# Swaps in an antibody Fv modelled against an S-Ena endospore appendage

Target, the S-Ena type endospore appendage from Paenibacillus: MSLSGEIFFDPKTGLENLTIWSSINNKELHTSITIYNDQKNTTSLLVHIFYNDGSYIFPVYPGNSRACSCQNITQIIVAPESEITNNCSGKFIMEIF

Starting Fv, numbered sequentially along each chain: VH: DVQLQESGPSLVKPSQTLSLTCSVTGDSVTRGPYSWIRKFPGNRLEYMGFVLGEDATSYNPSLKSRISITRDTSKNQYYLDLNSVTTEDTATYYCANGLPYYWGQGTLVTVSA VL: DIVLTQSPATLSVTPGNSVSLSCRASQSVEDLLHWYQQKSHESPRLLIKYVTQSMSGIPSRFSGSGSGTDFTLSINSVETEDFGMYFCQQLDGSAFTFGGGTKLEIK

Here is the predicted structure of the unmutated complex.
């Protein structure tokens, strides 16, 4: 299954983080997630990958993409690393096997 | 600038629950991850866990059976509960913004009969 | 858990000299490594995030380098306010473990 979407933070709305995936404890899923941070943004996007027994967190710098090949995840949450004063945008592509 | 202040008891008896509060100013506890870290005698640091988003939590596997991190966004506070403590839980406890970026001043908690 | 081994445990230095502090990971942590300073009676302070990125307000004499499993914090021309404990931390594993620390002290 392939999913894709936009990541968008508007400082005026107060949205501080975005859950792009959430699942009920299914330990058989393999997931590939790619996050793109738009080059015009002034902050990294932090990608928080949650498992039942921990997490993995990595930055995606402006103008870059970064991917994780992950198993048995429960959530993926993306947030700007710094408080934003301008719109912050990006994209995600998700493959679930 | 974000400021964090730990509060709670300085002495807890074995088998009890250690409960600490972190009061946050200069940032919202909803914006990013908020963490607990402890420093044992002998300068060993242990990352305990964090809370983020719609109360998503991540805990150090060594603590997962005993730890709970919760928050109250209306008070801009978050909390540590550590159940069934022993003398080995004696440490300075820090709350922190990020993973971690800005640390509180720390509070020493002694677990003693 | 990923083990971070810091060496030396204690490093004695005369102010004005330069030093390098080592952090070695038991497996690759990519660029997910932070450096902290803790002076006596103070809370830890994040110096450098993601191996090389100095935090705002950190003196330029501090720099980080390394990749994969071997990481270095360099302090050029150590000043008296630099003495204290230095810790590395990884964010690649679920426990987000810290190294055991290096004590930087006056010679």
């Amino acid at each position: 299954m392939s999913l894709s979407g936009e990541i968008f933070f508007d400082p005026k709305t107060g949205l501080e983080n975005l859950t792009i995936w959430s699942s009920i404890n299914n330990k058989e899923l393999h997931t590939s997630i790619t996050i793109y941070n738009d080059q015009k943004n002034t902050t990294s996007l932090l990608v928080h990958i949650f498992y039942n027994d921990g997490s993995y967190i990595f930055p995606v710098y402006p103008g870059n993409s970064r991917a994780c090949s992950c198993q048995n995840i429960t959530q993926i949450i993306v947030a700007p690393e710094s408080e934003i004063t301008n719109n912050c945008s990006g994209k995600f592509i998700m493959e679930i096997f | 600038d974000v400021q964090l202040q730990e509060s709670g008891p300085s002495l807890v008896k074995p088998s009890q629950t250690l409960s600490l509060t972190c009061s946050v100013t200069g940032d919202s506890v909803t914006r990013g991850p908020y963490s607990w870290i402890r420093k044992f005698p002998g300068n060993r640091l242990e990352y305990m866990g964090f809370v983020l988003g719609e109360d998503a939590t991540s805990y150090n596997p060594s603590l997962k059976s005993r730890i709970s991190i919760t928050r109250d966004t209306s008070k801009n506070q978050y909390y540590l509960d550590l159940n069934s403590v022993t003398t080995e839980d004696t440490a300075t406890y820090y709350c922190a913004n990020g993973l971690p970026y800005y640390w509180g001043q720390g509070t020493l908690v002694t677990v003693s009969a | 858990d990923i083990v971070l081994t810091q060496s030396p445990a204690t490093l004695s230095v005369t102010p004005g000299n330069s030093v390098s502090l080592s952090c070695r990971a038991s497996q690759s942590v990519e660029d997910l490594l932070h450096w902290y300073q803790q002076k006596s009676h103070e809370s830890p302070r994040l110096l450098i995030k993601y191996v090389t990125q100095s935090m705002s307000g950190i003196p330029s004499r501090f720099s980080g380098s390394g990749s994969g499993t071997d990481f270095t914090l360099s302090i050029n021309s150590v000043e008296t306010e630099d003495f204290g404990m230095y810790f590395c931390q990884q964010l690649d594993g679920s426990a987000f473990t810290f190294g055991g620390g290096t004590k930087l002290e006056i010679k």

All structures, and each verdict on whether a swap helped, hurt or preserved binding, were computed rather than measured.

(1) The light-chain CDR-L3 swaps D92L and G93S left predicted binding about level with the parent, the starting Fv. Leu92 packed against target Tyr56, which the aspartate had only grazed, while Ser93 lost a faint contact with target Ser55. Heavy-chain contacts with target Phe50 and Ser55 also thinned, perhaps cancelling the new packing. Neither swap was kept.

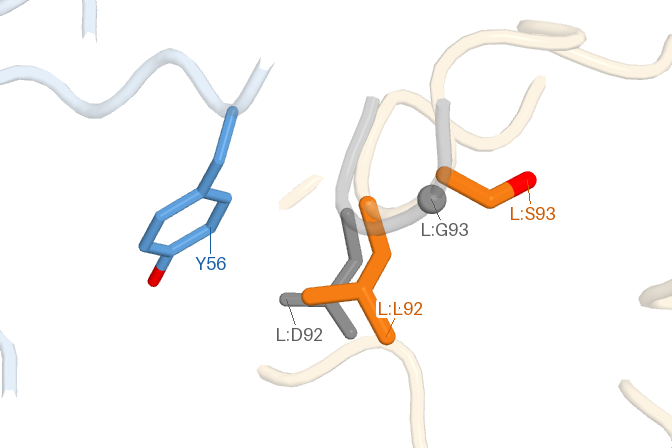
Light-chain D92L and G93S near target Tyr56, with old side chains in gray, new ones in orange and target residues in blue. Here and below, any dashes link polar atoms that lie close in one sampled model; the text goes by what most predictions agree on, which may be fewer bonds.

(2) Light-chain D31L, in CDR-L1, gave a far poorer predicted binder. Asp31 had formed a salt bridge with target Arg66, whereas the uncharged leucine found no stable partner. The neighbouring light-chain Glu30 also lost its hydrogen bond to target Tyr56, so removing one carboxylate appeared to unsettle a larger polar patch.

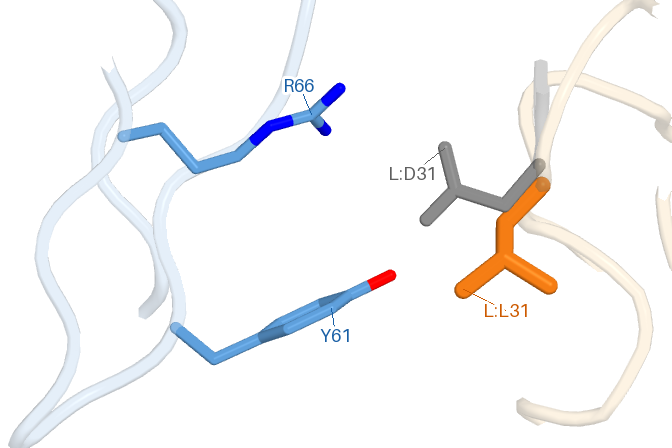
Light-chain D31L with target Tyr61 and Arg66.

(3) With R31N in CDR-H1 of the heavy chain, the mutant was a poorer predicted binder than the parent. Arg31 had rested against target Glu16 and made a backbone hydrogen bond to it. Asparagine kept only the packing, which suggests that the long, positive side chain helped position the loop against this acidic region.

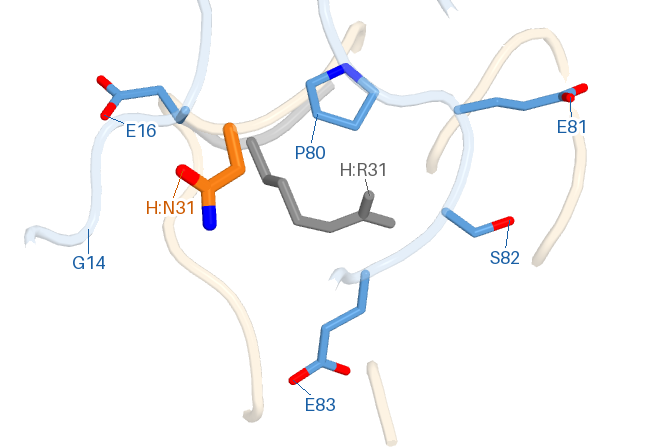
Heavy-chain R31N with nearby target residues, including Glu16, Glu81 and Glu83.

(4) Light-chain Y50M, in CDR-L2, produced a poorer predicted binder. Methionine still lay against target Pro59, but a flexible chain may match the proline less well than a flat aromatic ring does. Further away, heavy-chain packing on target Phe50 and Ile57 diminished, and light-chain Glu30 lost its hydrogen bond to target Tyr56.

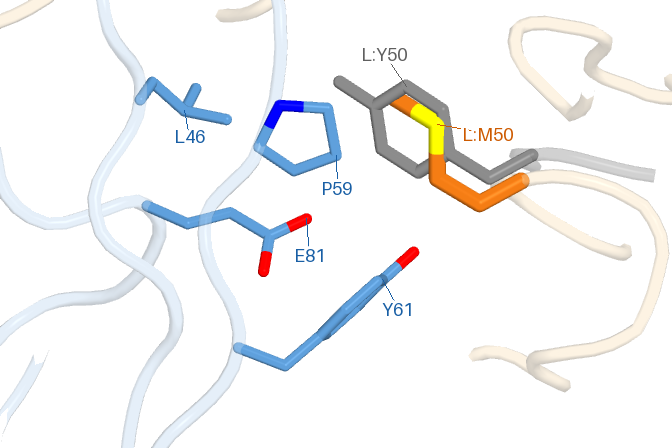
Light-chain Y50M with target Leu46, Pro59, Tyr61 and Glu81.

(5) Combining heavy-chain T30V in CDR-H1 with F50P in CDR-H2 made a much poorer predicted binder. Valine, lacking a hydroxyl, merely packed against target Glu16, and the hydrogen bonds from this position to target Glu16 and Asn17 disappeared. Heavy-chain Phe50 had covered target Phe50, Ser55 and Ile57, whereas proline only brushed target His48. The binding pose also shifted, and the damage could not be apportioned between the swaps.

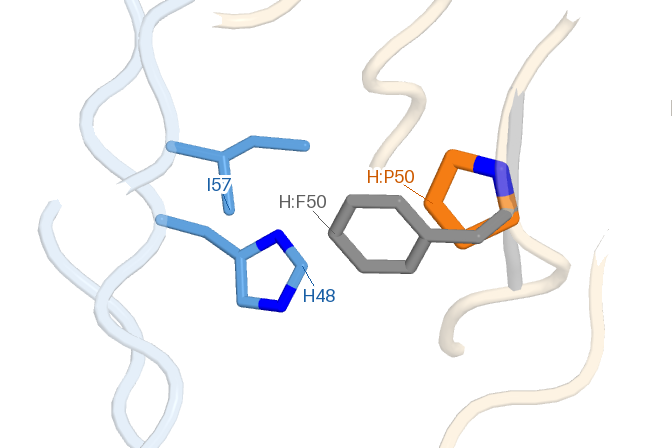
Heavy-chain F50P with target His48 and Ile57, the parent overlaid on the mutant's pose.

(6) Heavy-chain F50N, made alone, yielded a poorer predicted binder. The small polar asparagine made no lasting contact with the target, giving up the ring's packing on target Phe50, Ser55 and Ile57. Heavy-chain Pro33 gained contact with target His48, but this apparently could not replace a large nonpolar group on the hydrophobic strand surface.

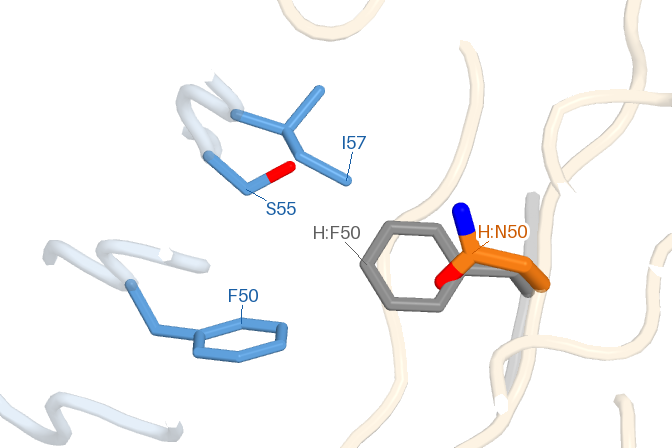
Heavy-chain F50N with target Phe50, Ser55 and Ile57.

(7) The mutant carrying light-chain E30S in CDR-L1 and L91E in CDR-L3 was neither a better nor a poorer predicted binder. Ser30 lost both the hydrogen bond to target Tyr56 and the salt bridge to target Arg66. Glu91, like the leucine before it, only skimmed target Tyr56 and Ile57. The contacts do not explain this tolerance, although light-chain Asp31 still paired with the arginine and may have sufficed. The parent was retained.

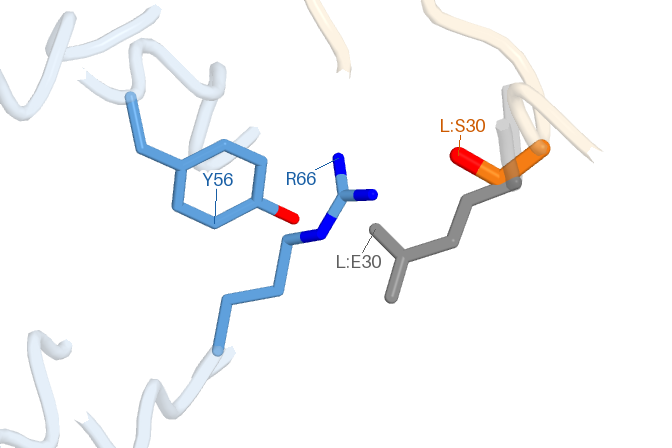
Light-chain E30S with target Tyr56 and Arg66.

(8) Heavy-chain Y59F in CDR-H2 and light-chain S94I in CDR-L3 together gave a poorer predicted binder. Phe59 lost the tyrosine's marginal contact with target Gly54. Ser94 had fitted against that same glycine, whereas isoleucine sat loosely by target Asp53, Gly54 and Ser55. A bulky hydrophobe may suit this polar spot badly, but neither swap was tested alone.

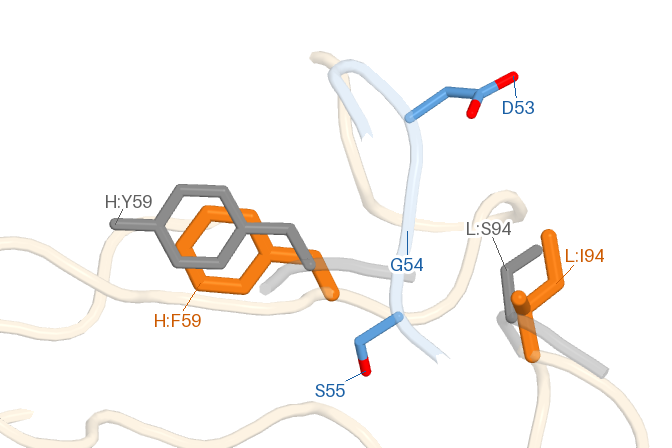
Light-chain S94I and heavy-chain Y59F with target Asp53, Gly54 and Ser55.

(9) Light-chain S94Q resulted in a poorer predicted binder. Glutamine reached target Tyr51 with a new hydrogen bond but abandoned the close fit against target Gly54. Heavy-chain Phe50 and Ser58 also lost contacts around target Phe50 and Ser55, so the longer side chain may have gained its bond at its neighbours' expense.

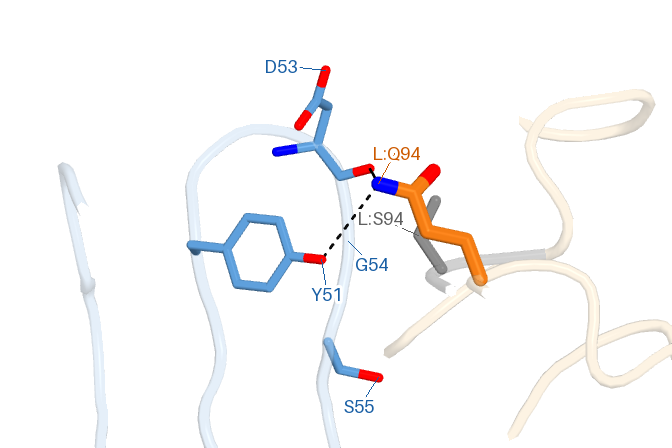
Light-chain S94Q with target Tyr51, Asp53, Gly54 and Ser55.

(10) Heavy-chain G53T, in CDR-H2, gave a better predicted binder, which became the parent. Threonine, like glycine, hardly touched target Asn17, so its own contacts do not account for the gain. Nearby, heavy-chain Asp55 acquired a backbone hydrogen bond to target Gln75, while heavy-chain Thr30, Ser58 and Lys64 each lost a contact. Replacing the flexible glycine may have favored a more suitable loop shape.

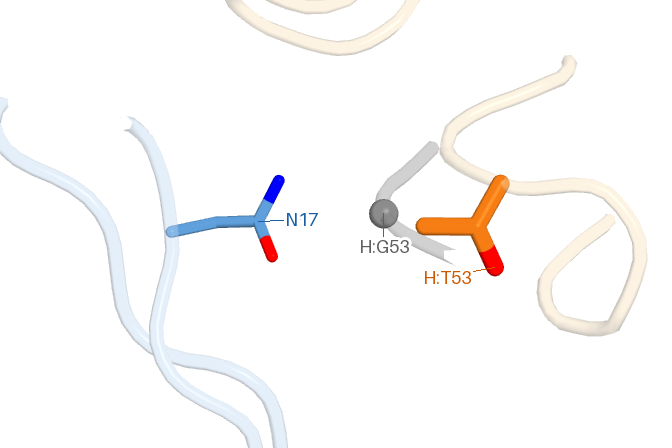
Heavy-chain G53T with target Asn17.

(11) Pairing heavy-chain L52I in CDR-H2 with light-chain D92Y left predicted binding essentially unchanged. Ile52 kept the leucine's packing on target His48 and Phe50 but no longer reached target Ile77. Tyr92 packed against target Tyr56, where the aspartate had made little contact. A loss and a gain may have balanced, and the pair was not carried forward.

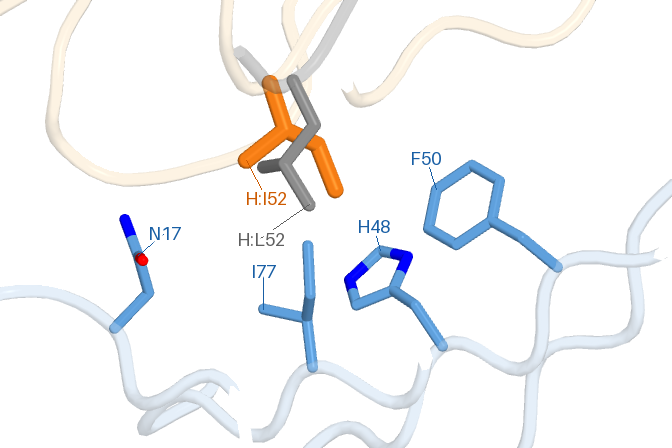
Heavy-chain L52I with target Asn17, His48, Phe50 and Ile77.

(12) Heavy-chain Y59S with light-chain Y50Q made a far poorer predicted binder. Heavy-chain position 59 had no stable target contact before or after. Gln50 kept the packing on target Pro59 and added both packing and a hydrogen bond to target Tyr61. These contacts do not explain the drop, which could reflect the loss of either aromatic ring.

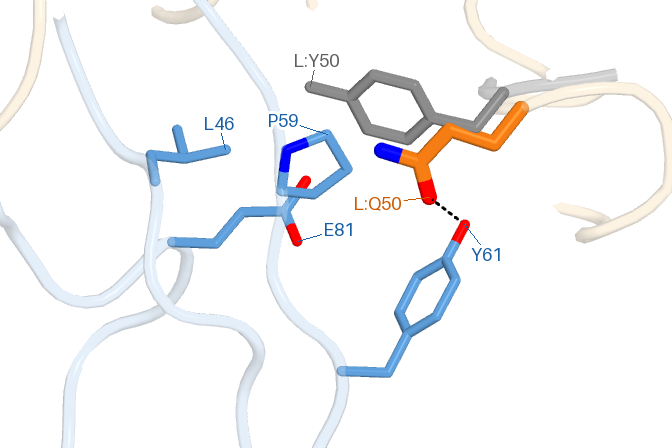
Light-chain Y50Q with target Leu46, Pro59, Tyr61 and Glu81.

(13) The single light-chain swap Y50L gave a much poorer predicted binder. Leucine packed against target Pro59 and Tyr61, whereas tyrosine had engaged only the proline, so wider contact was no guide to the outcome. Taken with the methionine and glutamine mutants, this points to a preference for the tyrosine's flat shape or its hydroxyl.

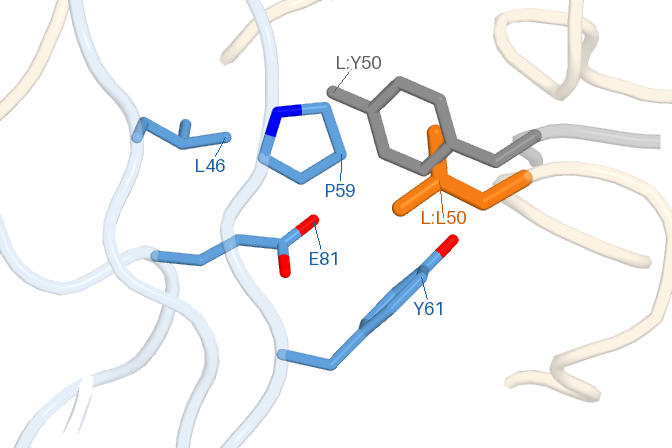
Light-chain Y50L with target Leu46, Pro59, Tyr61 and Glu81.

(14) With light-chain F96H in CDR-L3, the mutant was a better predicted binder and replaced the parent. Phe96 had lain against target Ile57, yet histidine made no persistent target contact, leaving the improvement unexplained by the interface. A smaller, more polar ring might sit better where the two antibody chains meet, but this is conjecture.

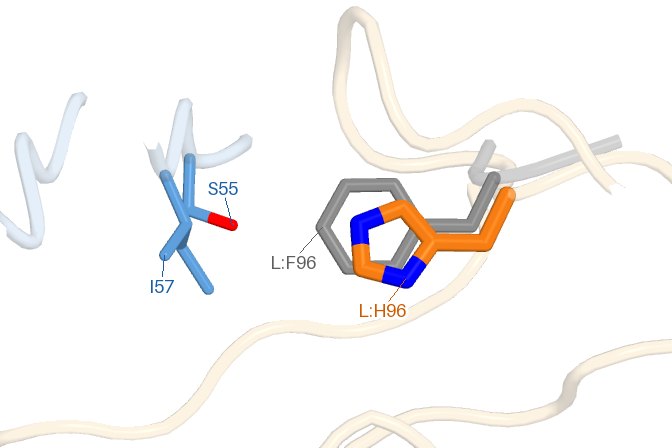
Light-chain F96H with target Ser55 and Ile57.

(15) Heavy-chain L52I, now made alone, produced a poorer predicted binder. Isoleucine again held target His48 and Phe50 but lost target Ile77, probably because it branches closer to the backbone than leucine. This supports the idea that light-chain Tyr92 had compensated in mutant 11, although the two parents differed at light-chain position 96.

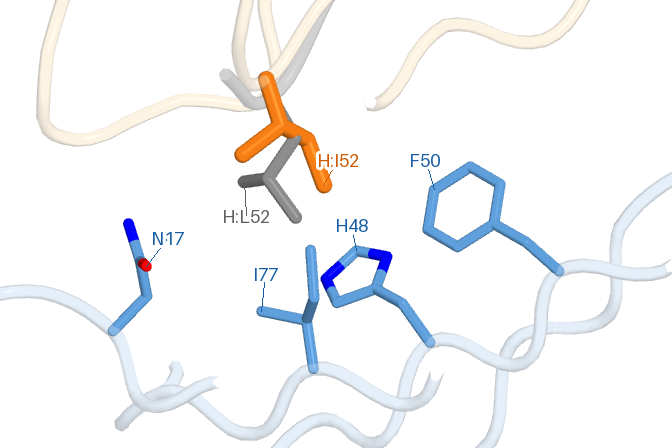
Heavy-chain L52I with target Asn17, His48, Phe50 and Ile77.

(16) Heavy-chain T53Q gave a predicted binder on a par with the parent. Glutamine hydrogen-bonded to target Asn17, which threonine had only grazed, and packed against target Ile77. The cost of ordering a long, flexible side chain may have absorbed the benefit. Thr53 stayed in place.

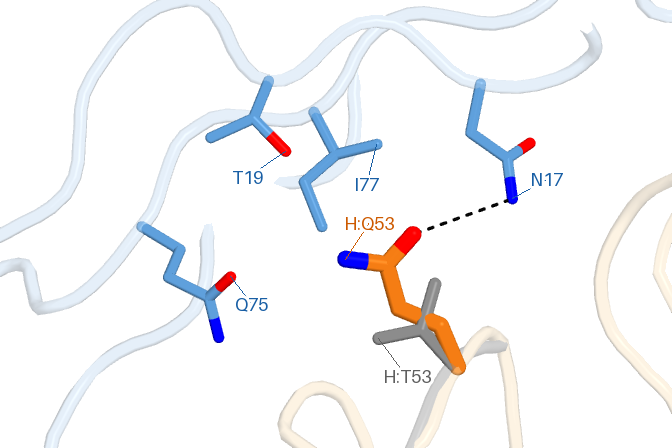
Heavy-chain T53Q with target Asn17, Thr19, Gln75 and Ile77.

(17) The heavy-chain swaps T30R in CDR-H1 and L99A in CDR-H3 led to a poorer predicted binder. Despite its positive charge, Arg30 formed no salt bridge with target Glu16 and lost the threonine's hydrogen bond to it. Ala99 lacked the leucine's reach to target Ile57. Either loss, or both, could have been responsible.

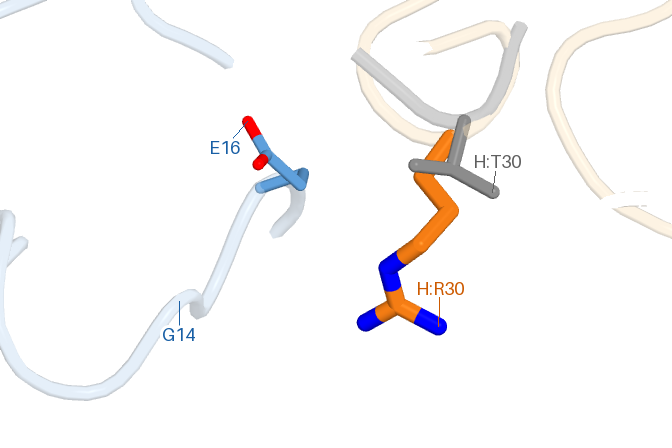
Heavy-chain T30R with target Gly14 and Glu16.

(18) Light-chain D92Y and S94T together made a better predicted binder, and both were kept. Tyr92 again turned a glancing contact with target Tyr56 into packing. Ser94 had only brushed target Gly54 and Ser55 in this parent, whereas threonine packed against the glycine and hydrogen-bonded to the serine's backbone. Threonine adds a little bulk while retaining a hydroxyl, which plausibly suits this spot, but neither swap's contribution was isolated.

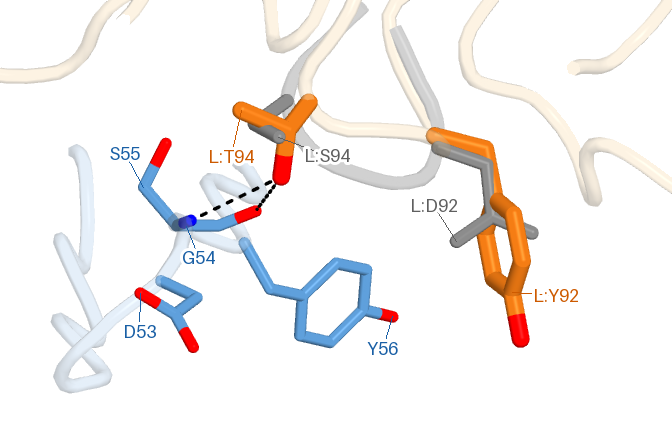
Light-chain S94T and D92Y with target Asp53, Gly54, Ser55 and Tyr56.

Mutant 18 was the best design overall and a far better predicted binder than the starting Fv. It carried heavy-chain G53T and light-chain D92Y, S94T and F96H.

Final sequence: VH: DVQLQESGPSLVKPSQTLSLTCSVTGDSVTRGPYSWIRKFPGNRLEYMGFVLTEDATSYNPSLKSRISITRDTSKNQYYLDLNSVTTEDTATYYCANGLPYYWGQGTLVTVSA VL: DIVLTQSPATLSVTPGNSVSLSCRASQSVEDLLHWYQQKSHESPRLLIKYVTQSMSGIPSRFSGSGSGTDFTLSINSVETEDFGMYFCQQLYGTAHTFGGGTKLEIK

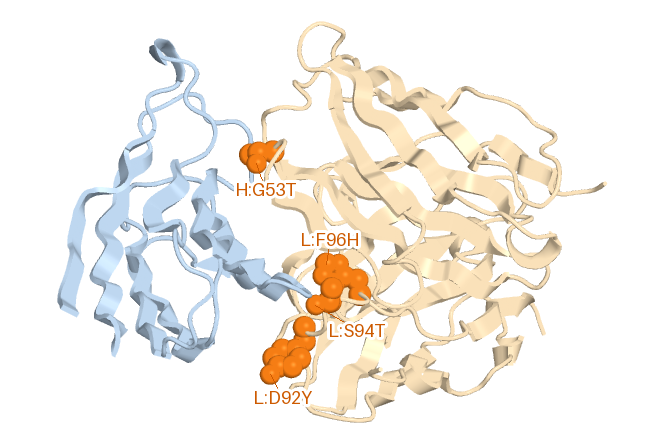
The final complex, with the target in pale blue, the Fv in pale orange and side chains that differ from the start as orange spheres.

The predictions favor a binder that covers the target's strands with well-fitted nonpolar and aromatic side chains. Heavy-chain Phe50 lay on target Phe50 and Ile57, heavy-chain Leu52 spanned target His48, Phe50 and Ile77, and light-chain Tyr50 met target Pro59. Around these, they favor an acid at light-chain position 31 for target Arg66, and heavy-chain Arg31 beside target Glu16. Heavy-chain Thr30 and Leu99 also seem worth keeping, though they were changed only in double mutants, while light-chain Glu30 appeared more dispensable.

Predicted gains came with threonine in place of glycine at heavy-chain position 53, histidine at light-chain position 96, and the light-chain pairing of an aromatic ring at 92 with a small hydroxyl-bearing residue at 94. The models argue against removing the ring at position 50 of either chain, moving the branch of heavy-chain Leu52, making light-chain Asp31 hydrophobic, or putting a long or bulky residue at light-chain position 94. An added hydrogen bond or packing contact was not, by itself, a reliable sign of a better predicted binder.